Mutations in a minibinder against a TetR family regulatory protein

Our target is a TetR family regulatory protein from the Terrabacteria group.

Here is the target sequence, which may be a single domain: MSPAEYSGLGDPERSIALLWGKAGTPTRGPKQRLTVERVVATAIEIADVDGLDGLSMRKVAERLGVGTMSLYTYVPAKAELVDLMLDRATGEVRRPDEGTGWRERLELFAREHWQLYHRHPWMLQVTGHRPVLGPNELRAYDDALGALAEAGLDERDMVGVVDLVEGYVRGKARNSVDSAQAERRTGVSDDQWWTARQFFWEKHFERADYPNLTRVLDADAFSRQGGAFEFGLARTLDGIARYLADRG

And here is the starting minibinder: MTEQEKILAKLKELIAELEAEIASGSGSPVSARLLEFLKIIYDFIKNPEASDADYAKLRKILYDLNDMTDDEGEDEIADYMEAADDALFYWRRR

In silico complex, binder last:
Amino acid sequence: MSPAEYSGLGDPERSIALLWGKAGTPTRGPKQRLTVERVVATAIEIADVDGLDGLSMRKVAERLGVGTMSLYTYVPAKAELVDLMLDRATGEVRRPDEGTGWRERLELFAREHWQLYHRHPWMLQVTGHRPVLGPNELRAYDDALGALAEAGLDERDMVGVVDLVEGYVRGKARNSVDSAQAERRTGVSDDQWWTARQFFWEKHFERADYPNLTRVLDADAFSRQGGAFEFGLARTLDGIARYLADRG
Amino acid sequence: MTEQEKILAKLKELIAELEAEIASGSGSPVSARLLEFLKIIYDFIKNPEASDADYAKLRKILYDLNDMTDDEGEDEIADYMEAADDALFYWRRR
């Protein structure tokens, strides 16, 4: 299934008011036990298992032991709930320590988002180019921009570099998460999938016609376990470091 | 069944249930309004020419109905509200 627009589907004024705590707080019912925060946390737990398509207001209500209509007084629809979930999960991202250099800060940003997508695979169901404009998204984005401002990049380059790093992280995380989910969805591991296709390499693959693929296969290069994310991150940041050096 | 077919089947089932509740006098204060809303959503999901403007109008109605209920409201309408919410969520993300 291709990524779809799961964020920003509702009323922007309602979503933004909730994200920034400007929506009225209900004063009735079991105080202290039901809050927007608990509703969102429970929704994240459900989405971590079932994805956004398996998320429903009824499931959240059942998990919390409340009536479904009670949830609608806290969050007016599923669209707003998804926006809140995205920003709340982004709040898990650690902020850089004072005094760290630009490269170390971008490494942290990338690694934290890499881990975030593995903790919450449903975040990858969102396209990612339209922000929900919550406080946690803005903080993470501003921190990344700040690293590049300290490196001396102008504003257009700052935006471009953050976009480049985000695109890299999401692309790698998508591939990693899709592989794991394919096995759960089909009951067929990657090993089983390739075993069923072993005849292709014997019957249809002519090594002389594909010399570069043959070299890669003979070197067992596709089985580079771990470190593929770090390799690409380093290459990406080396390019940015070179750009900075050439300007100076 | 496709996701669209599942959504339409659920809406049709709930429309019939709500019609029966209204006819028997067991509906809630908002039942007539909710019935009209579900019927409009059903037609909206079926309409291949439905627009973003149509969607925005239906989202506003959903929010208005939600704002009329509180946490002490009857859960009897919860299935109808969820079906409307799910249908609109489906349409926008497709």
């Amino acid at each position: 299934m291709s990524p779809a627009e799961y964020s920003g589907l509702g009323d922007p004024e309602r979503s933004i008011a909730l994200l920034w705590g400007k929506a009225g707080t209900p004063t009735r019912g079991p105080k202290q036990r039901l809050t927007v925060e608990r509703v969102v946390a429970t929704a994240i737990e459900i989405a971590d298992v079932d994805g956004l398509d398996g998320l429903s207001m009824r499931k959240v209500a059942e998990r919390l032991g409340v009536g479904t209509m009670s949830l609608y007084t806290y969050v007016p629809a599923k669209a707003e709930l998804v926006d809140l979930m995205l920003d709340r999960a982004t709040g898990e991202v650690r902020r850089p320590d004072e005094g760290t250099g630009w490269r170390e800060r971008l490494e942290l940003f990338a690694r934290e988002h890499w881990q975030l997508y593995h903790r919450h695979p449903w975040m990858l169901q969102v396209t990612g180019h339209r922000p929900v404009l919550g406080p946690n998204e803005l903080r993470a984005y501003d921190d990344a921009l700040g690293a590049l401002a300290e490196a001396g990049l102008d504003e257009r380059d700052m935006v471009g570099v953050v976009d480049l790093v985000e695109g890299y992280v999401r692309g790698k995380a998508r591939n990693s998460v899709d592989s794991a989910q394919a096995e759960r969805r089909t009951g067929v591991s990657d090993d089983q999938w390739w075993t069923a296709r072993q005849f292709f390499w014997e019957k249809h693959f002519e090594r002389a016609d594909y010399p570069n693929l043959t070299r890669v296969l003979d070197a067992d290069a596709f089985s580079r376990q771990g470190g593929a994310f770090e390799f690409g991150l380093a290459r990406t940041l080396d390019g940015i470091a070179r750009y900075l050096a050439d300007r100076g | 069944m496709t996701e669209q077919e599942k959504i339409l089947a659920k809406l049709k089932e709930l429309i019939a249930e709500l019609e029966a509740e209204i006819a028997s006098g067991s509906g809630s204060p908002v039942s007539a309004r909710l019935l009209e809303f579900l019927k409009i959503i059903y037609d909206f999901i079926k309409n291949p020419e439905a627009s973003d403007a149509d969607y925005a109008k239906l989202r506003k109605i959903l929010y208005d109905l939600n704002d009329m209920t509180d946490d002490e409201g009857e859960d009897e309408i919860a299935d109808y509200m969820e079906a409307a919410d799910d249908a609109l969520f489906y349409w926008r993300r497709r």

Every structure and outcome we discuss is computed rather than measured, so real binding may differ.

1. We begin with K60E, in helix 3 of the binder, where the lysine has no stable contact with the target. In summary, the predicted effect of K60E on binding is about nil. The glutamate finds no partner either. The pose shifts, with binder R59 gaining a salt bridge to target D11 while binder Y63 lets go of that residue, and these exchanges may cancel. The starting design remains our baseline.

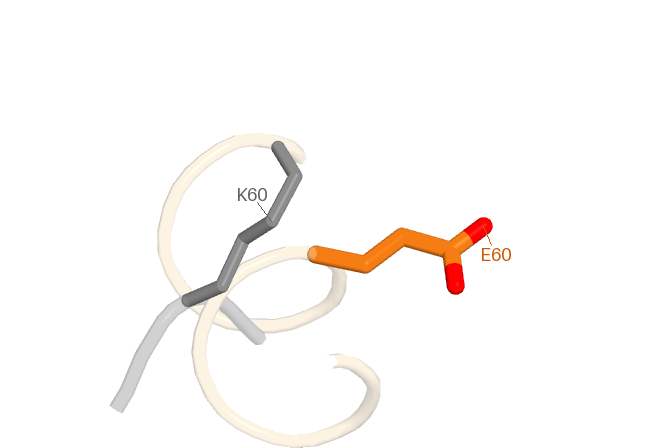
K60E, with the old binder laid onto the new pose, the old side chain gray and the new one orange; target residues, blue in close-ups, are too distant to appear here. Each close-up shows one of several predicted models, with close polar atoms joined by dashes; the text counts only contacts that most of the models share.

2. Next is D85N, in helix 4. The aspartate hydrogen bonds to target Y72 and the backbone of K78, and lies against A77 and K78. With this mutation, the binder is expected to bind far less readily. No reliable pose emerges, so we cannot read new contacts. Asparagine is nearly the same size, which suggests that the site depends on the carboxylate's charge or its ability to accept hydrogen bonds. We keep D85.

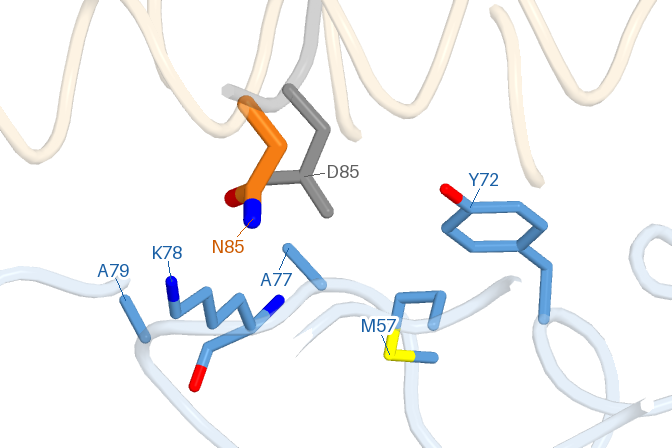
D85N beside target M57, Y72, A77, K78 and A79.

3. A turn further along helix 4, F89E replaces a ring that rests among target Y6, L9, K78, A79 and V82. The model says F89E greatly weakens the interface, and it cannot place the mutant with confidence. Presumably a carboxylate pays heavily for shedding water against this mostly nonpolar patch. The baseline stays.

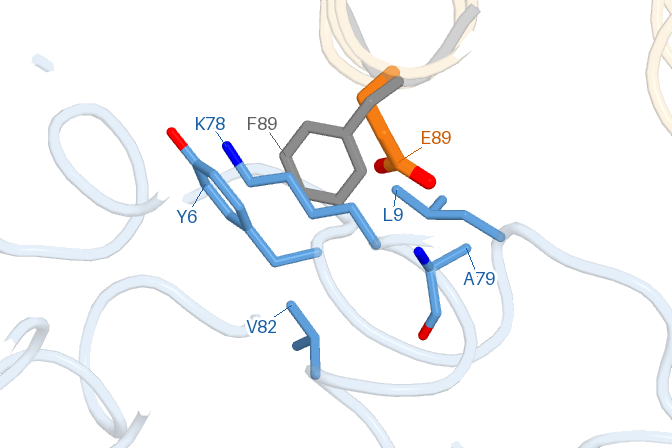
F89E laid onto the earlier design's pose, with target Y6, L9, K78, A79 and V82.

4. F89D exchanges that same ring, seated by target L9 and V82, for aspartate. Carrying F89D, the binder is predicted to be far weaker than the baseline. Again there is no trustworthy pose. Acids of both lengths fare badly, consistent with a need for hydrophobic bulk, although neither tells us whether it must be aromatic. We keep F89.

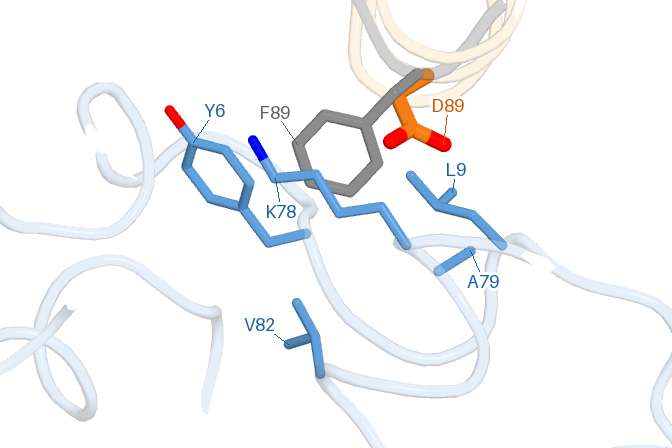
F89D among target Y6, L9, K78, A79 and V82.

5. I77V trims a carbon from a helix 4 side chain that leans on target M69. With I77V, the modelled complex holds together about as before. Valine still reaches M69, so the extra carbon probably contributes little. The baseline retains isoleucine.

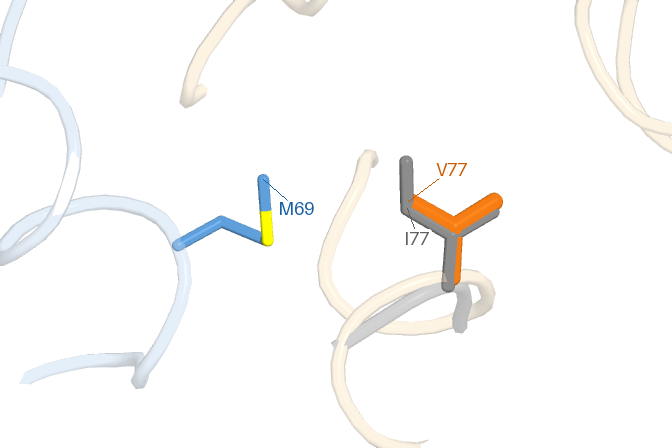
I77V next to target M69.

6. Now we look at L62F, in helix 3, where the leucine only grazes target A77. The predicted call is that it greatly enhances binding. Phenylalanine presses against both Y72 and A77 of the target. Elsewhere, binder D85 adds packing with target Y72, and binder D71 meets target M69 and hydrogen bonds to S70. The larger ring likely fills space that leucine leaves open, helping the surrounding interface to settle. This mutant becomes the baseline.

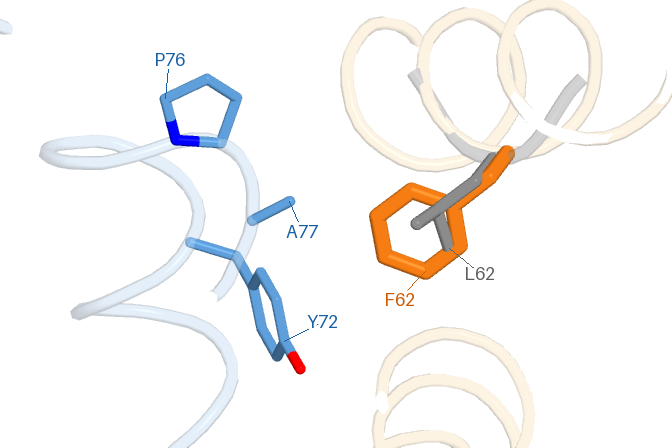
L62F with target Y72, P76 and A77.

7. S51T adds a methyl group to a binder loop residue that makes no lasting contact with the target. To sum up S51T and predicted binding, there is no clear movement either way. Threonine also stays out of the interface, which probably explains the indifference, although binder D71 loses its packing with target M69. We do not carry it forward.

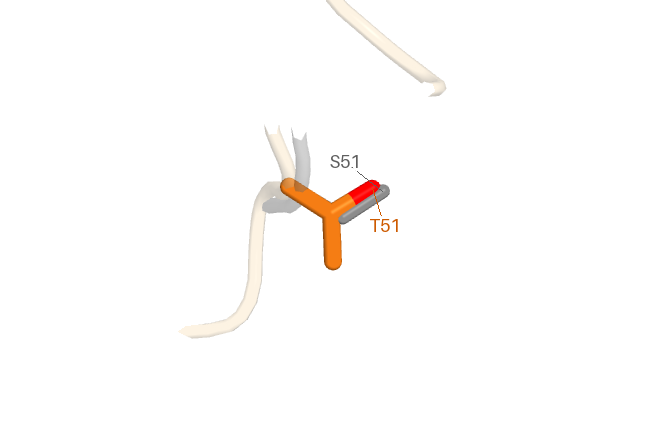
S51T, with no target residue near enough to draw.

8. We return to D85N, this time with F62 in place. Here the aspartate nestles against target Y72, A77 and K78, hydrogen bonding to Y72 and the K78 backbone. Given the amide, the binder is computed to bind far less readily. Once more its placement is uncertain. The added aromatic packing nearby apparently cannot make up for the carboxylate, and D85 stays.

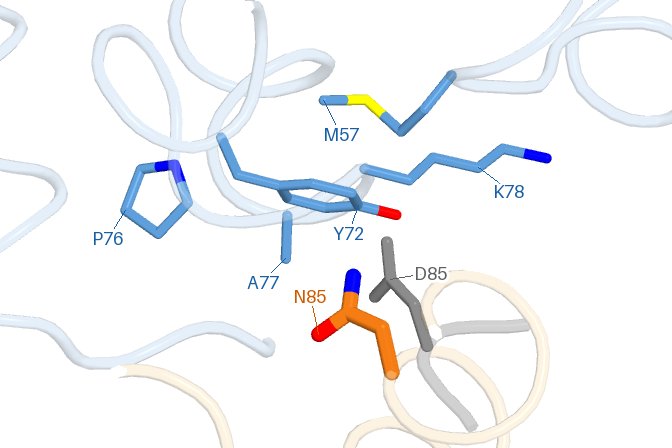
D85N amid target M57, Y72, P76, A77 and K78.

9. N66M alters a helix 3 asparagine that touches target Y72 and hydrogen bonds to its backbone. According to the model, N66M weakens the interface severely. Methionine still touches Y72 but cannot donate that bond. Binder F62 also loses target A77, and binder Y63 loses its bond to the target D11 backbone and its packing with E80. A compact polar group may be needed to seat this helix, so we keep N66.

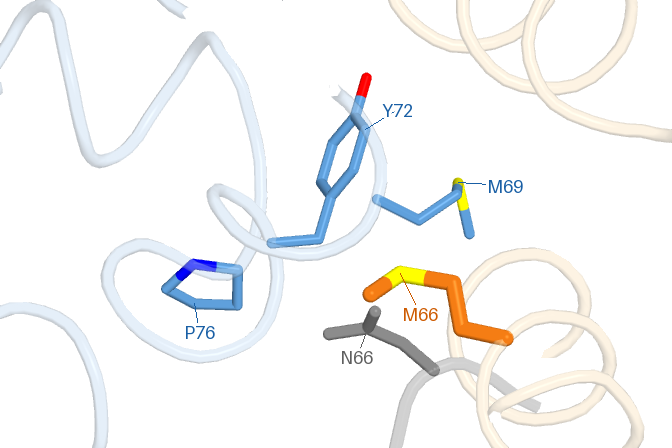
N66M alongside target M69, Y72 and P76.

10. D75E lengthens an acid early in helix 4, which in the baseline hydrogen bonds to the backbone of target M69. Carrying D75E, the binder is expected to be stronger than the baseline. Glutamate bonds to the backbones of both T68 and M69 and lies against G67. Aspartate makes these contacts in the starting design, so the extra reach may recover them now that F62 is present. We add D75E to the baseline.

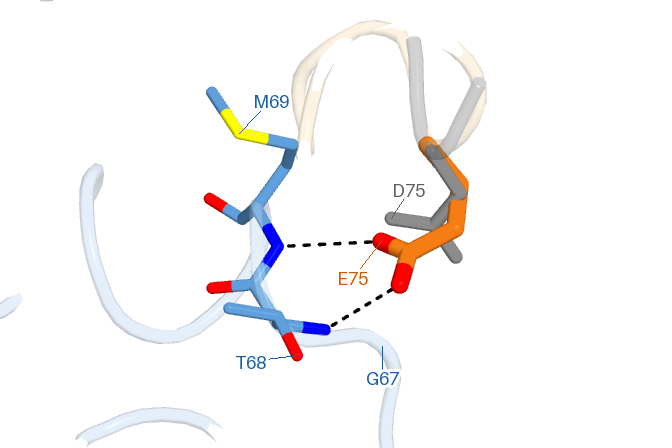
D75E by target G67, T68 and M69.

11. R93M sits at the far end of helix 4. The arginine lies against target Y6, hydrogen bonds to it, and forms a salt bridge with D53. Owing to R93M, the predicted complex strengthens. Methionine settles instead against target L9 and Q125. Binder E82 gains a hydrogen bond to target S56, and binder R92 one to the target G8 backbone, while binder Y55 and F89 release target L9 and Y6, respectively. Nonpolar packing plausibly outweighs polar contacts that must compete with water. R93M joins the baseline.

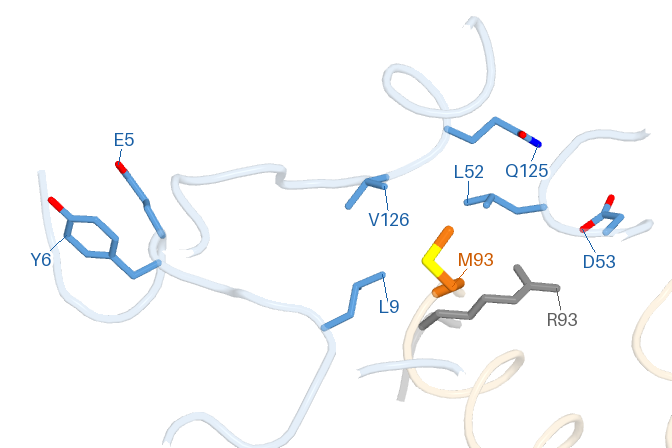
R93M with nearby target residues, including Y6, L9, D53 and Q125.

12. We turn to A78D, in helix 4, where the alanine's methyl group tucks against target T68 and M69. The prediction here is sharply reduced binding. Aspartate touches the same residues, but binder E75 comes away from target G67, and binder D71 from target M69 and T73. A larger, charged group probably fits poorly in this snug spot, especially between the binder's own E75 and E82. Alanine stays.

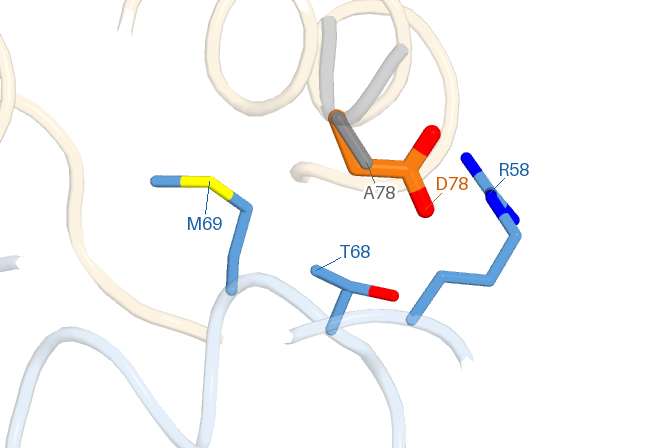
A78D near target R58, T68 and M69.

13. E3R reverses a charge in helix 1, where the glutamate sits near another acid, target D53. The summary for E3R is that computed binding stays about level. Arginine meets D53 in a salt bridge, and binder F89 picks up target L52, while binder D71 loses target M69 and T73. The contacts do not make clear why replacing repulsion with attraction brings no gain; water may screen both. The baseline is unchanged.

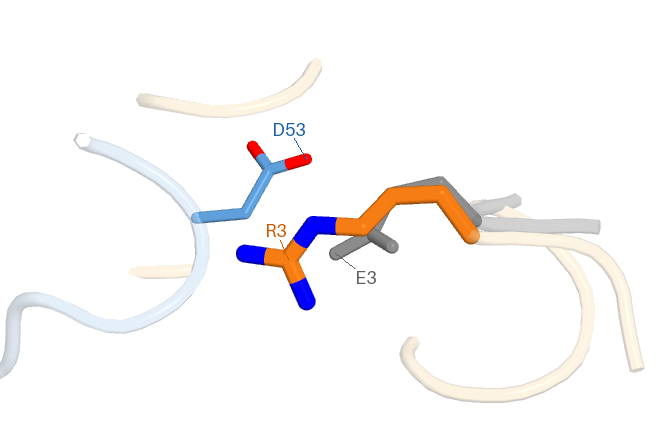
E3R and target D53.

14. I77F puts a ring in place of the helix 4 isoleucine that rests on target M69. So modified, the binder is predicted to bind much as before. Phenylalanine only brushes M69, and binder D71 slips off target M69 and T73. Taken with the valine mutant, this suggests a tolerant position at the rim of the interface. We stay with I77.

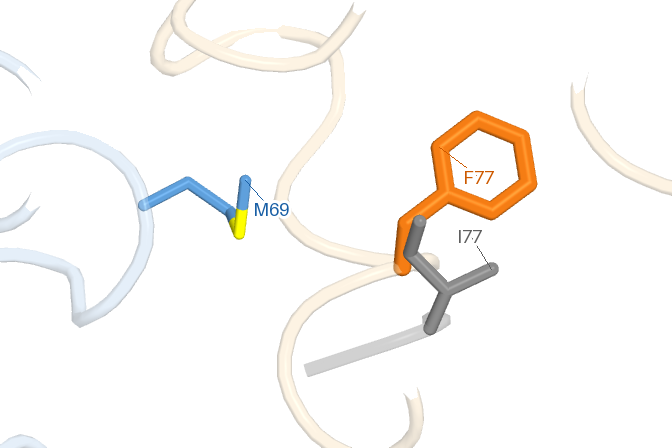
I77F beside target M69.

15. D67Q removes the charge from a helix 3 residue that forms a salt bridge with target R14. The model says D67Q leaves the interface about as strong as it was. Glutamine has no persistent target partner, and binder D71 again loses target M69 and T73. The bridge seems to add little, perhaps because its charges are equally content in water. We leave this mutation behind.

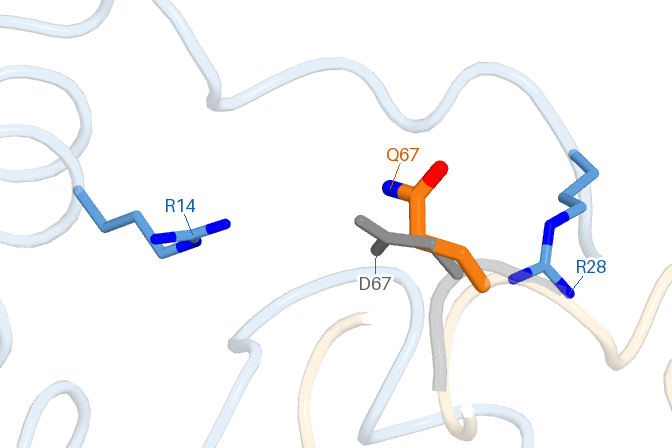
D67Q with target R14 and R28.

16. R59T shortens a helix 3 arginine that hydrogen bonds to the backbone of target L9, runs along G10 and D11, and pairs with E80. Carrying R59T, the binder is expected to be little different from the baseline. Threonine keeps none of those contacts. Binder D71 also leaves target M69 and T73, while binder E3 is no longer near target D53. Less repulsion might compensate, but the contacts do not really explain this tolerance. R59 remains.

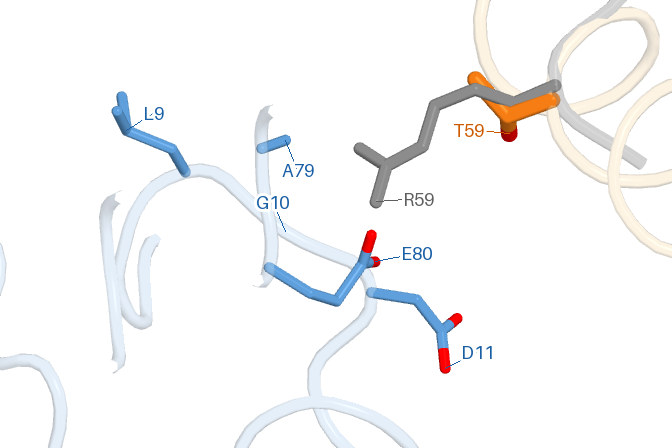
R59T with target L9, G10, D11, A79 and E80.

17. E82D shortens a helix 4 glutamate that lies along target R58, forms a salt bridge with it, and hydrogen bonds to its backbone and to S56. With E82D, the modelled complex stays about as stable as before. Aspartate bonds to the backbones of target M57 and R58. Binder D86 gains a salt bridge to target K78, and binder F89 reaches target L52, which may offset the losses. The baseline keeps E82.

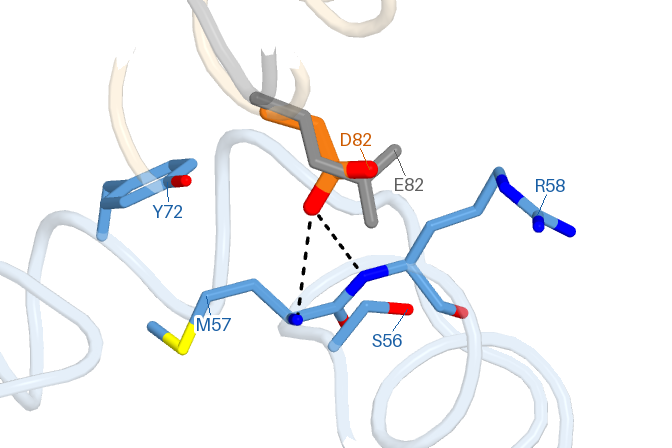
E82D among target S56, M57, R58 and Y72.

Our best design overall is therefore L62F/D75E/R93M. It is predicted to bind far better than the starting design, and its interface is modelled with confidence.

Here is its sequence: MTEQEKILAKLKELIAELEAEIASGSGSPVSARLLEFLKIIYDFIKNPEASDADYAKLRKIFYDLNDMTDDEGEEEIADYMEAADDALFYWRMR

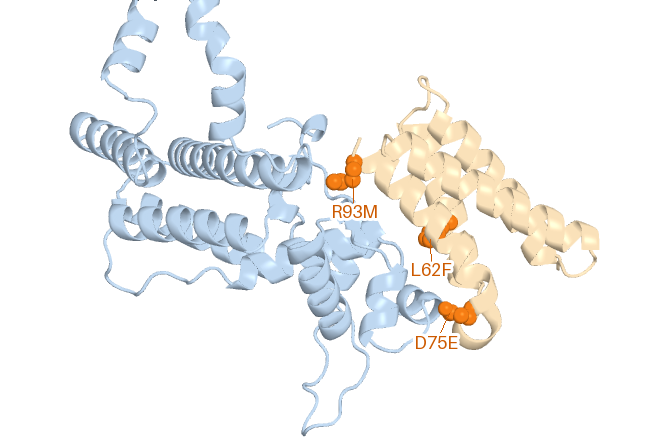
The whole final complex, with the target pale blue, the binder pale orange, and the side chains changed by L62F/D75E/R93M as orange spheres.

So what does this target want from a binder? The predictions favor a face built from helices 3 and 4 that combines nonpolar packing with well-placed hydrogen bonds. For packing, they favor an aromatic ring at binder position 62 against target Y72 and A77, a bulky hydrophobe at 89 against target L9, A79 and V82, and methionine at 93 beside target L9 and Q125. For hydrogen bonding, they favor aspartate at binder position 85 for target Y72 and the K78 backbone, asparagine at 66 for the target Y72 backbone, and glutamate at 75 to reach the target backbone at T68 and M69.

The predictions are more relaxed about salt bridges. Adding one at binder position 3, or removing one at 59 or 67, changes little when done singly. Either acid serves at 82, and positions 51, 60 and 77 accept the replacements tried. What the predictions advise against is neutralizing the binder's D85, trading N66's hydrogen bond for a nonpolar chain, or putting an acid where F89 or the small A78 fits against the target.